Researcher: The target is a bacterial protein annotated as Nuclear protein SET, possibly a single domain of it.

Target sequence: MNHESIEIKASSHGLGVFAKKIFVKNEQILHYAGAVISSGSAQEVDEADHCLQIGPNIFLGPSGEADDYLNHSCEPNSAVIINGQNATLIALRKIIPDEEIVNDYSLTVDEAGWTMRCTCDSSKCRGTIKSFRELPKDWQAHYKAMGIVPKFILENTPPRSIP

Starting antibody Fv: VH: QVQLVQSGAEVRKPGASTKVSCKASGYTFISYSMHWVRQAPGQGLEWMGIIDPNLGFTTYAQKLQGRVTMTRDTSTSTVYMELSSLRSEDTAVYYCARLLTRRGNGPFRAGYWGQGTLVTVSS VL: QSVLTQPSSVSGTPGQRVTISCSGSSSIIGRYDVNWYQQLPGTAPKLLIYGDNKRPSGVPDRFSGSKSGTSASLAISGLQSEDEADYYCAARGEIPNTGVFGGGTKLTVL

The predicted pose of the binder on its target:
């Protein structure tokens, strides 16, 4: 959980993940450790917010590890890279000790109508965040140009059906 | 189904301590923080604190600092709230409450509540 | 002190629309979600509205929430006798990872 490169402590959103060393651009920060959950087990609606979507109907569930404590920012310093059923967090820029490590949740959400209020305090804060394909087109283009949009979103998967 | 089942009512004397338990079932225990809220007779709800059962990390209401301790036992999916140096104004129903979701603005979105535990402090 | 302020009581007759206000600082209500709880006599509180205006499954659509500036509001349309209860607003406290309740509002159905 806490180790030499990262620690979990209080943030404005409860608990957050903080750097204990310098991370350079593209450096791997952590691996997501949750168990794979298919759409057949998506009946656990109450746990959806603790899952990372990694495919059209595939999620990584809660791990009990540091990846469970990563918070959202509309101006992220990290991004999730998905390869098959594996997910890793990489630095998007230099991250210094004691800086909170944050990602943009919209990059890994493909659920129609999903929203969350954001208070990240960035000048670029979207106020209310949404699924990737419901972001303004300039935001979508920006993230696509950075090469950090997951493949399953780029392939125009239909929004998942919510009972 | 998410269930939160609390320990039974207690009567305590001033200066004593009380420890209320809250046993959780129907969900992944370590994935959700647990709040404690109390309500004195005829009064409103008062937030007491929160525990992250995965890490045991706690944050307490300022007025209760030094008197309240929240712990958990992950093997039994149980959280505990202990209040020491009891006073008559600590007479209240004590509730545990689980968040609806773990992410979002503010931690105080309690979707599931225990049945409540009456603690009476009388001399 | 960051305190959420509610009227101590409101009343209405069956079929009417009533509103319950919750005011606080811009650093709390202006910035963070307001949630609403209903407490029927002798029962635990029940989450009624979250995220300012969202209803959990099972909450009738005659309950609605809204927020403007530093004031949040719970509206109950088509008032029914079973709506007689105490209502609390809640939000994140000024200190991270804390919570705060408003003082509560007793709704009487006449």
């Amino acid at each position: 959980m806490n180790h030499e490169s990262i620690e979990i402590k209080a943030s404005s959103h409860g608990l957050g993940v903080f750097a204990k060393k310098i991370f350079v651009k593209n450096e791997q920060i952590l691996h997501y450790a949750g168990a794979v959950i298919s759409s057949g087990s998506a009946q656990e609606v109450d746990e959806a917010d603790h899952c990372l979507q990694i495919g059209p109907n595939i999620f990584l569930g809660p791990s009990g590890e540091a990846d469970d404590y990563l918070n959202h920012s509309c101006e992220p310093n990290s991004a999730v890279i998905i390869n098959g059923q594996n997910a890793t967090l990489i630095a998007l820029r230099k991250i210094i000790p004691d800086e909170e490590i944050v990602n943009d949740y919209s990059l890994t959400v493909d659920e129609a109508g999903w929203t969350m209020r954001c208070t990240c305090d960035s000048s670029k804060c979207r106020g209310t965040i949404k699924s990737f394909r419901e972001l303004p087109k300039d935001w979508q283009a920006h993230y696509k140009a950075m090469g950090i949009v997951p493949k399953f979103i780029l392939e125009n998967t239909p929004p998942r059906s919510i009972p | 189904q998410v269930q939160l089942v609390q320990s039974g009512a207690e009567v305590r004397k001033p200066g004593a301590s009380t420890k209320v338990s809250c046993k959780a079932s129907g969900y992944t225990f370590i994935s959700y923080s647990m709040h404690w809220v109390r309500q004195a007779p005829g009064q409103g709800l008062e937030w007491m604190g929160i525990i992250d059962p995965n890490l045991g990390f706690t944050t307490y209401a300022q007025k209760l600092q030094g008197r309240v301790t929240m712990t958990r036992d992950t093997s039994t999916s149980t959280v505990y709230m202990e209040l020491s140096s009891l006073r008559s104004e600590d007479t209240a129903v004590y509730y545990c409450a689980r968040l609806l979701t773990r992410r979002g603005n503010g931690p105080f979105r309690a979707g599931y509540w225990g049945q409540g535990t009456l603690v009476t402090v009388s001399s | 002190q960051s305190v959420l302020t509610q009227p101590s009581s409101v009343s209405g007759t069956p079929g009417q629309r009533v509103t319950i206000s919750c005011s606080g600082s811009s650093s709390i209500i202006g910035r963070y979600d307001v949630n609403w709880y209903q407490q029927l006599p002798g029962t635990a509180p029940k989450l009624l509205i979250y995220g300012d205006n969202k209803r959990p499954s099972g909450v009738p659509d005659r309950f609605s929430g809204s927020k403007s500036g530093t004031s949040a509001s719970l509206a109950i349309s088509g008032l029914q006798s079973e709506d007689e209860a105490d209502y609390y607003c809640a939000a994140r406290g000024e200190i991270p990872n804390t919570g705060v309740f408003g003082g509560g509002t007793k709704l009487t159905v006449l």

What is the site like?

Modeller: It combines helices bearing Asp46, His50 and Tyr69, strands bearing Leu15 and Arg117, and several loops. Numbering is sequential along each chain; antibody residues carry VH or VL, and all others are the target's. Every structure and outcome here comes from computation, not from an experiment.

Researcher: What does VH Asn54Tyr + VL Tyr32Gln do?

Modeller: Predicted affinity decreases sharply. In CDR-H2, VH Asn54 hydrogen-bonds to target Tyr69 and the Gly64 backbone, while VL Tyr32 rests against Thr119. The variant cannot be placed reliably, so losing those contacts is only a possible explanation.

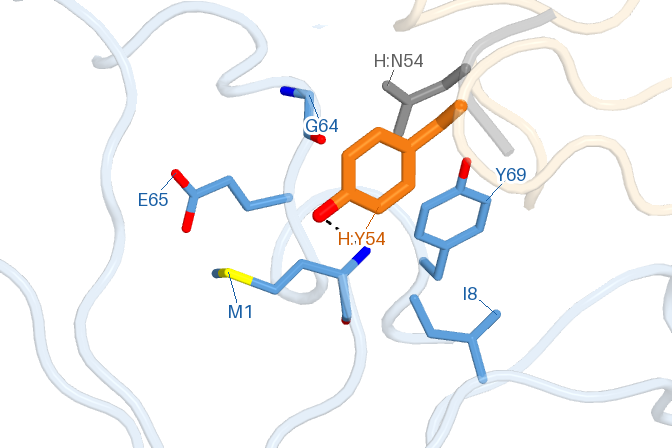
VH Asn54Tyr near target Gly64 and Tyr69, with the old side chain gray, the new one orange and target residues blue. The close-ups each come from a single predicted structure, whose polar contacts are dashed; the discussion ignores those that don't recur across predictions.

Researcher: And VH Ile30Ser + VH Gly104Trp?

Modeller: It is a poorer predicted binder than the starting design. VH position 30 grazes Gly64 either way. The CDR-H3 tryptophan lies against His13 and Asn71, where glycine only skims His13, so the added contacts leave the decline unexplained.

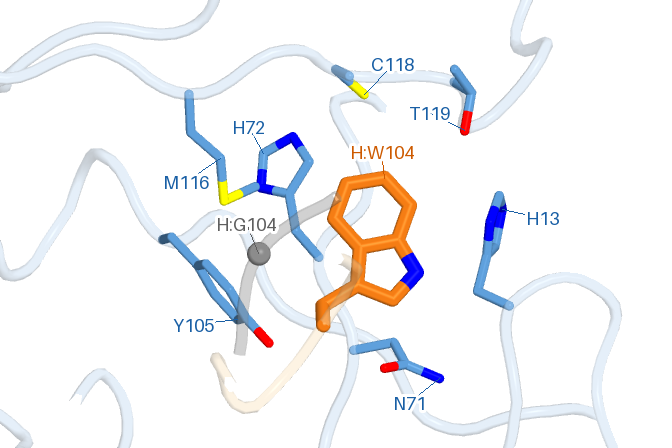
VH Gly104Trp near target His13 and Asn71, with the old binder overlaid on the new pose.

Researcher: What about VH Ser31Glu + VH Gly104Ala?

Modeller: Predicted affinity decreases. The original residues lightly touch Pro62 and His13, respectively, and the new arrangement is uncertain. Both variants replacing VH Gly104 fare worse, suggesting its flexibility matters, though neither isolates it.

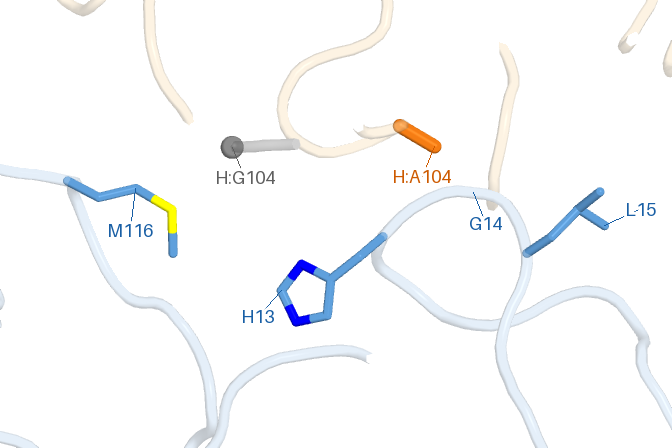
VH Gly104Ala near target His13 and Gly14, with the variant overlaid on the earlier pose.

Researcher: How does VH Arg102Gly + VL Asn97Met fare?

Modeller: It is a better predicted binder and becomes the current lead. Glycine gives up arginine's close contacts with His50 and Asp68, but VH Arg103 now meets Tyr69 and VH Asn105 hydrogen-bonds to Asn71. In CDR-L3, methionine keeps the Gly14 contact and reaches hydrophobic Leu15. Either substitution could be responsible.

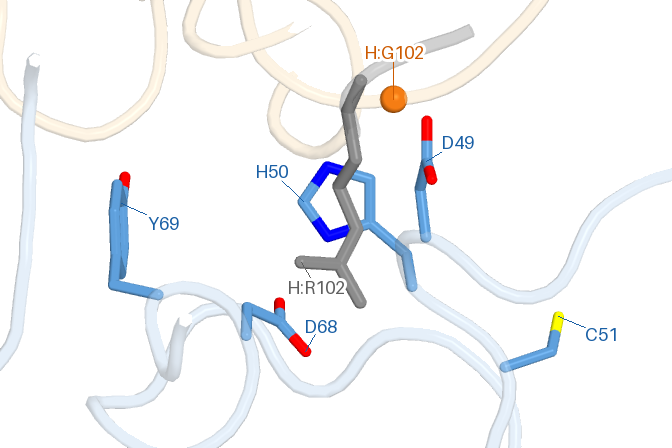
VH Arg102Gly beside target Asp49, His50 and Asp68.

Researcher: What follows from adding VH Ser31Phe + VH Gly106Phe + VL Arg92Trp?

Modeller: Predicted affinity increases, and all three carry forward. In CDR-H1, VH Phe31 keeps serine's backbone hydrogen bond to His50 and extends its packing from Pro62 across Ser63 and Gly64. The other two positions make no lasting target contact before or after. The ring plausibly helps by covering that loop, but the binder also shifts, so credit is uncertain.

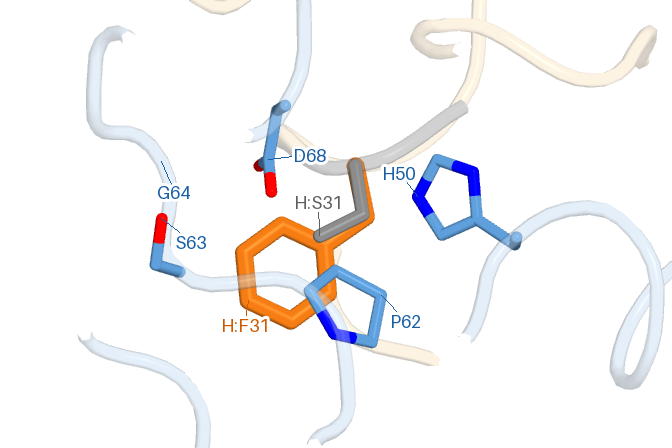
VH Ser31Phe with target His50, Pro62, Ser63 and Gly64.

Researcher: And VH Leu55Phe + VH Phe57Met?

Modeller: This gives a poorer predicted binder than the current lead. At VH 55, phenylalanine meets the same Met1, Ile8 and Tyr69 as leucine. At VH 57, methionine keeps Leu15 but loses Ala10, and elsewhere VH Leu100 leaves Asp46 and His50. Shape may matter here beyond hydrophobicity.

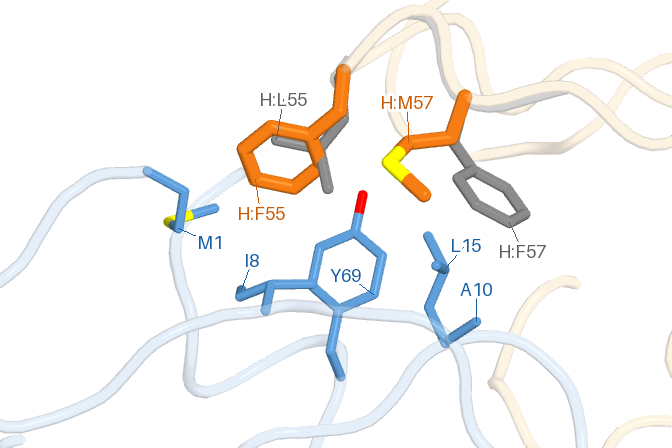
VH Leu55Phe + VH Phe57Met among target Met1, Ile8, Ala10, Leu15 and Tyr69.

Researcher: What about VH Asn54Met + VH Asn105Leu + VL Lys54His?

Modeller: There is a large decrease in predicted affinity. Methionine touches Gly64 and Tyr69 without asparagine's hydrogen bonds, and histidine loses lysine's bond to Thr115. Leucine firms up a glancing contact with Met116. Extra packing seemingly cannot replace the polar bonds, and both variants lacking VH Asn54 suffer heavily.

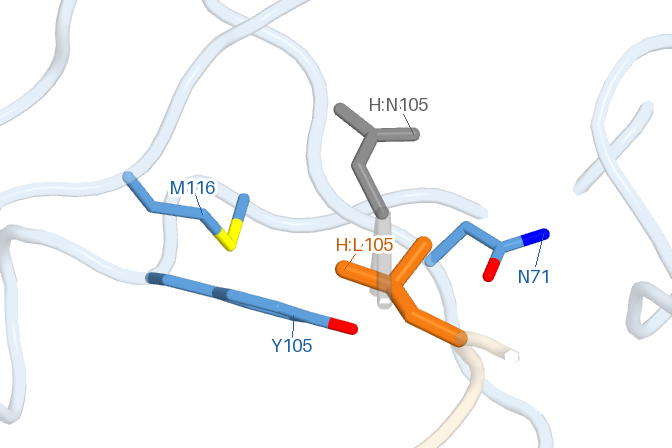
VH Asn105Leu near target Asn71, Tyr105 and Met116, with the old binder overlaid on the new pose.

Researcher: How about VH Phe31Ile + VL Arg31Ile?

Modeller: That is a much poorer predicted binder. VH Ile31 retains only Pro62, losing Ser63, Gly64 and the His50 bond. In CDR-L1, VL Ile31 still touches Thr119 but lacks arginine's hydrogen bond there and its salt bridge to Asp121. This variant alone cannot separate the losses.

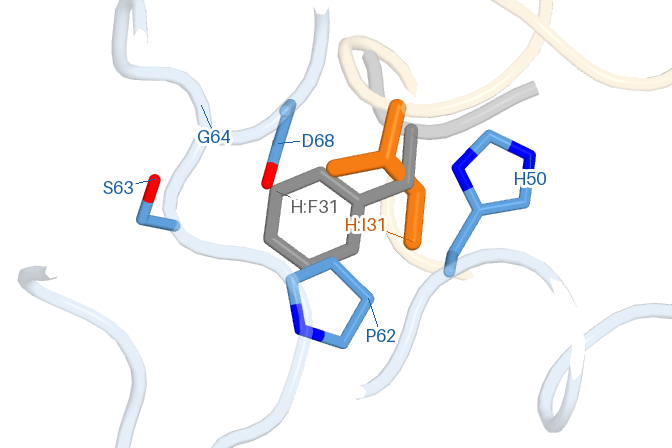
VH Phe31Ile beside target His50, Pro62 and Gly64.

Researcher: What does VH Leu99Gln + VH Thr101Gly do?

Modeller: Predicted affinity increases, making this the current lead. Neither residue at VH 99 holds a target contact. The backbone hydrogen bond at VH 101 moves from His50 to Asp46, and VH Asn105 gains His13 and Gly14, although some packing elsewhere disappears. Glycine may let CDR-H3 settle differently, but glutamine could contribute indirectly.

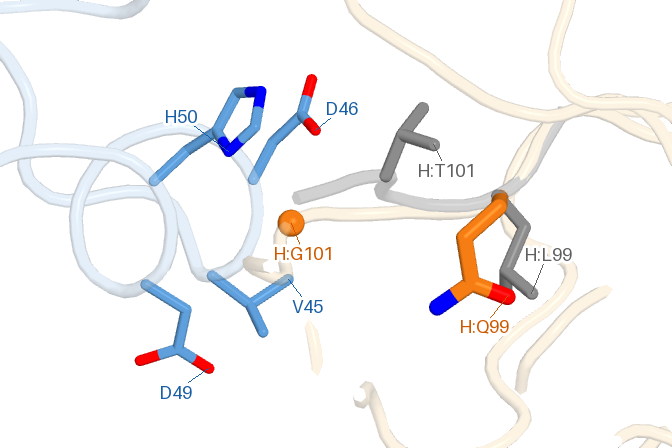
VH Leu99Gln + VH Thr101Gly near target Asp46 and His50, with the old binder overlaid on the new pose.

Researcher: And VH Phe31Met + VL Pro96Asn?

Modeller: The result is a poorer predicted binder. Methionine touches His50 and Pro62 but loses the backbone bond and the reach to Ser63 and Gly64. Asparagine only brushes Ser12, against which proline sits closely. This again fits a preference for a ring at VH 31, without proving it.

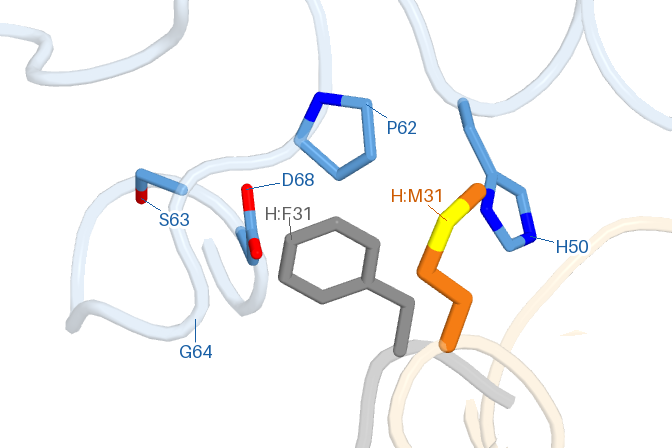
VH Phe31Met with target His50, Pro62 and Ser63.

Researcher: What happens with VL Arg31Ile + VL Tyr50Phe?

Modeller: Predicted affinity is essentially unchanged, and the current lead stays. Either ring at framework position VL 50 contacts Val45. Isoleucine forfeits arginine's bonds to His13, Thr119 and Asp121, so these appear dispensable. That points toward VH Phe31Ile as the costlier substitution in the earlier pair, though the backgrounds differ.

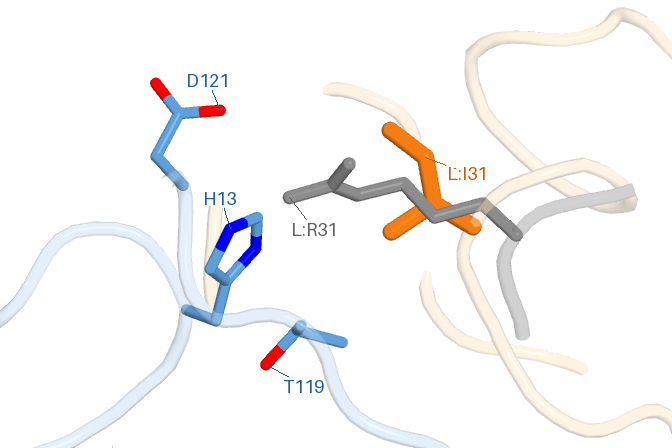
VL Arg31Ile beside target His13, Thr119 and Asp121.

Researcher: And VH Arg98His + VL Arg31Thr?

Modeller: Predicted affinity decreases. Histidine, shorter and mostly neutral, loses the salt bridge to Asp46, and VH Tyr32 and VH Leu100 also leave that aspartate. Threonine trades the VL arginine's contacts for a backbone bond to Arg117. Since VL 31 can apparently tolerate change, the VH substitution is the likelier cause.

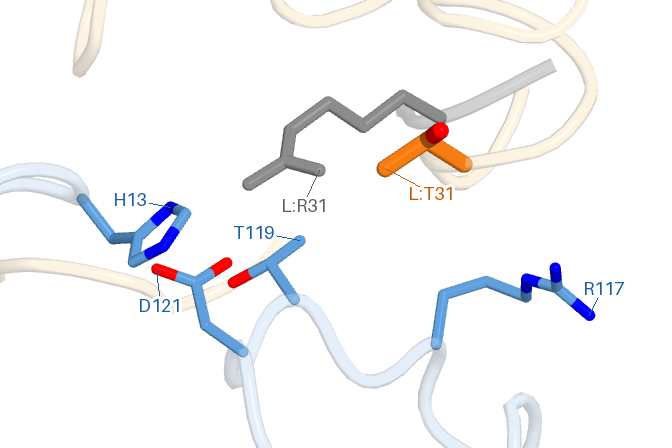
VL Arg31Thr near target Arg117, Thr119 and Asp121.

Researcher: How does VH Gly101Thr + VH Gly102Arg + VL Met97Asn fare?

Modeller: Restoring these starting residues makes a poorer predicted binder. The glycines' backbone bonds to Asp46 and His50 give way to packing around His50, and the VH Arg98 salt bridge breaks. Asparagine loses methionine's His13 contact but bonds to the Ser11 and Gly14 backbones, apparently without compensating.

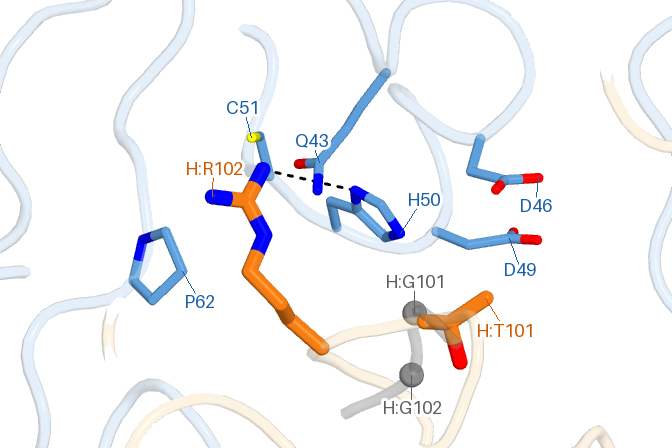
VH Gly101Thr + VH Gly102Arg near target Asp46, His50 and Pro62, with the old binder overlaid on the new pose.

Researcher: What about VH Gly101Thr + VH Gly102Phe?

Modeller: Against the current lead, predicted affinity decreases. Phenylalanine keeps the backbone bond to His50 and adds packing with His50, Pro62 and Asp68. However, threonine touches His50 instead of bonding to Asp46, and VH Tyr32 and VH Leu100 lose Asp46 too. Side chains here may hold the loop away from that aspartate.

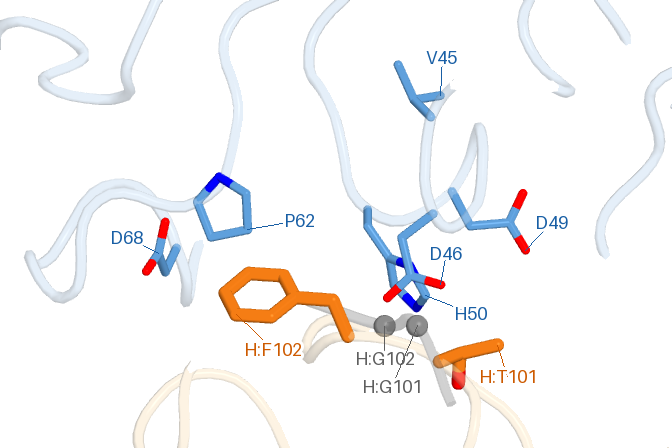
VH Gly101Thr + VH Gly102Phe among target Asp46, His50, Pro62 and Asp68.

Researcher: Which design is best overall?

Modeller: The one carrying VH Ser31Phe + VH Leu99Gln + VH Thr101Gly + VH Arg102Gly + VH Gly106Phe + VL Arg92Trp + VL Asn97Met. It is a far better predicted binder than the start, with a confidently modelled interface.

Its sequence: VH: QVQLVQSGAEVRKPGASTKVSCKASGYTFIFYSMHWVRQAPGQGLEWMGIIDPNLGFTTYAQKLQGRVTMTRDTSTSTVYMELSSLRSEDTAVYYCARQLGGRGNFPFRAGYWGQGTLVTVSS VL: QSVLTQPSSVSGTPGQRVTISCSGSSSIIGRYDVNWYQQLPGTAPKLLIYGDNKRPSGVPDRFSGSKSGTSASLAISGLQSEDEADYYCAAWGEIPMTGVFGGGTKLTVL

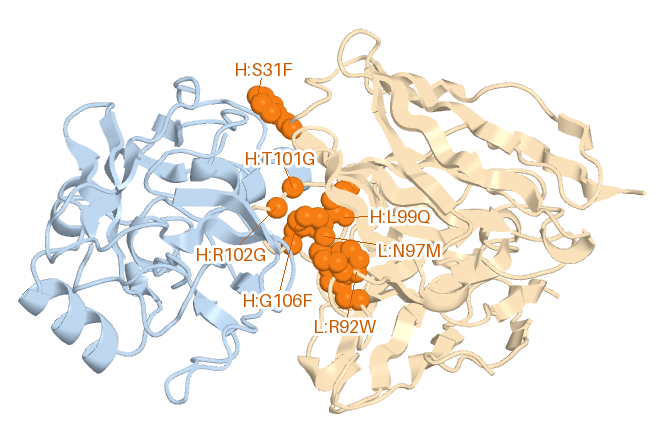
The final complex, with the target pale blue, the binder pale orange and side chains that differ from the start as orange spheres.

Researcher: So what does this target want from a binder?

Modeller: Substitutions come in groups, so individual preferences are inferred. The predictions favor glycines at VH 101 and 102, whose backbones bond to Asp46 and His50, and a positive VH Arg98 opposite Asp46. They favor an aromatic VH 31 over Pro62 to Gly64, and a small hydrogen-bonding amide at VH 54 for Gly64 and Tyr69. Hydrophobic VH Leu55, VH Phe57 and VL Met97 cover the target's N-terminal stretch, while the salt bridge from VL Arg31 looks optional. They disfavor replacing the glycines at VH 101, 102 or 104, removing the ring at VH 31, and trading the hydrogen bonds of VH Asn54 for bulk.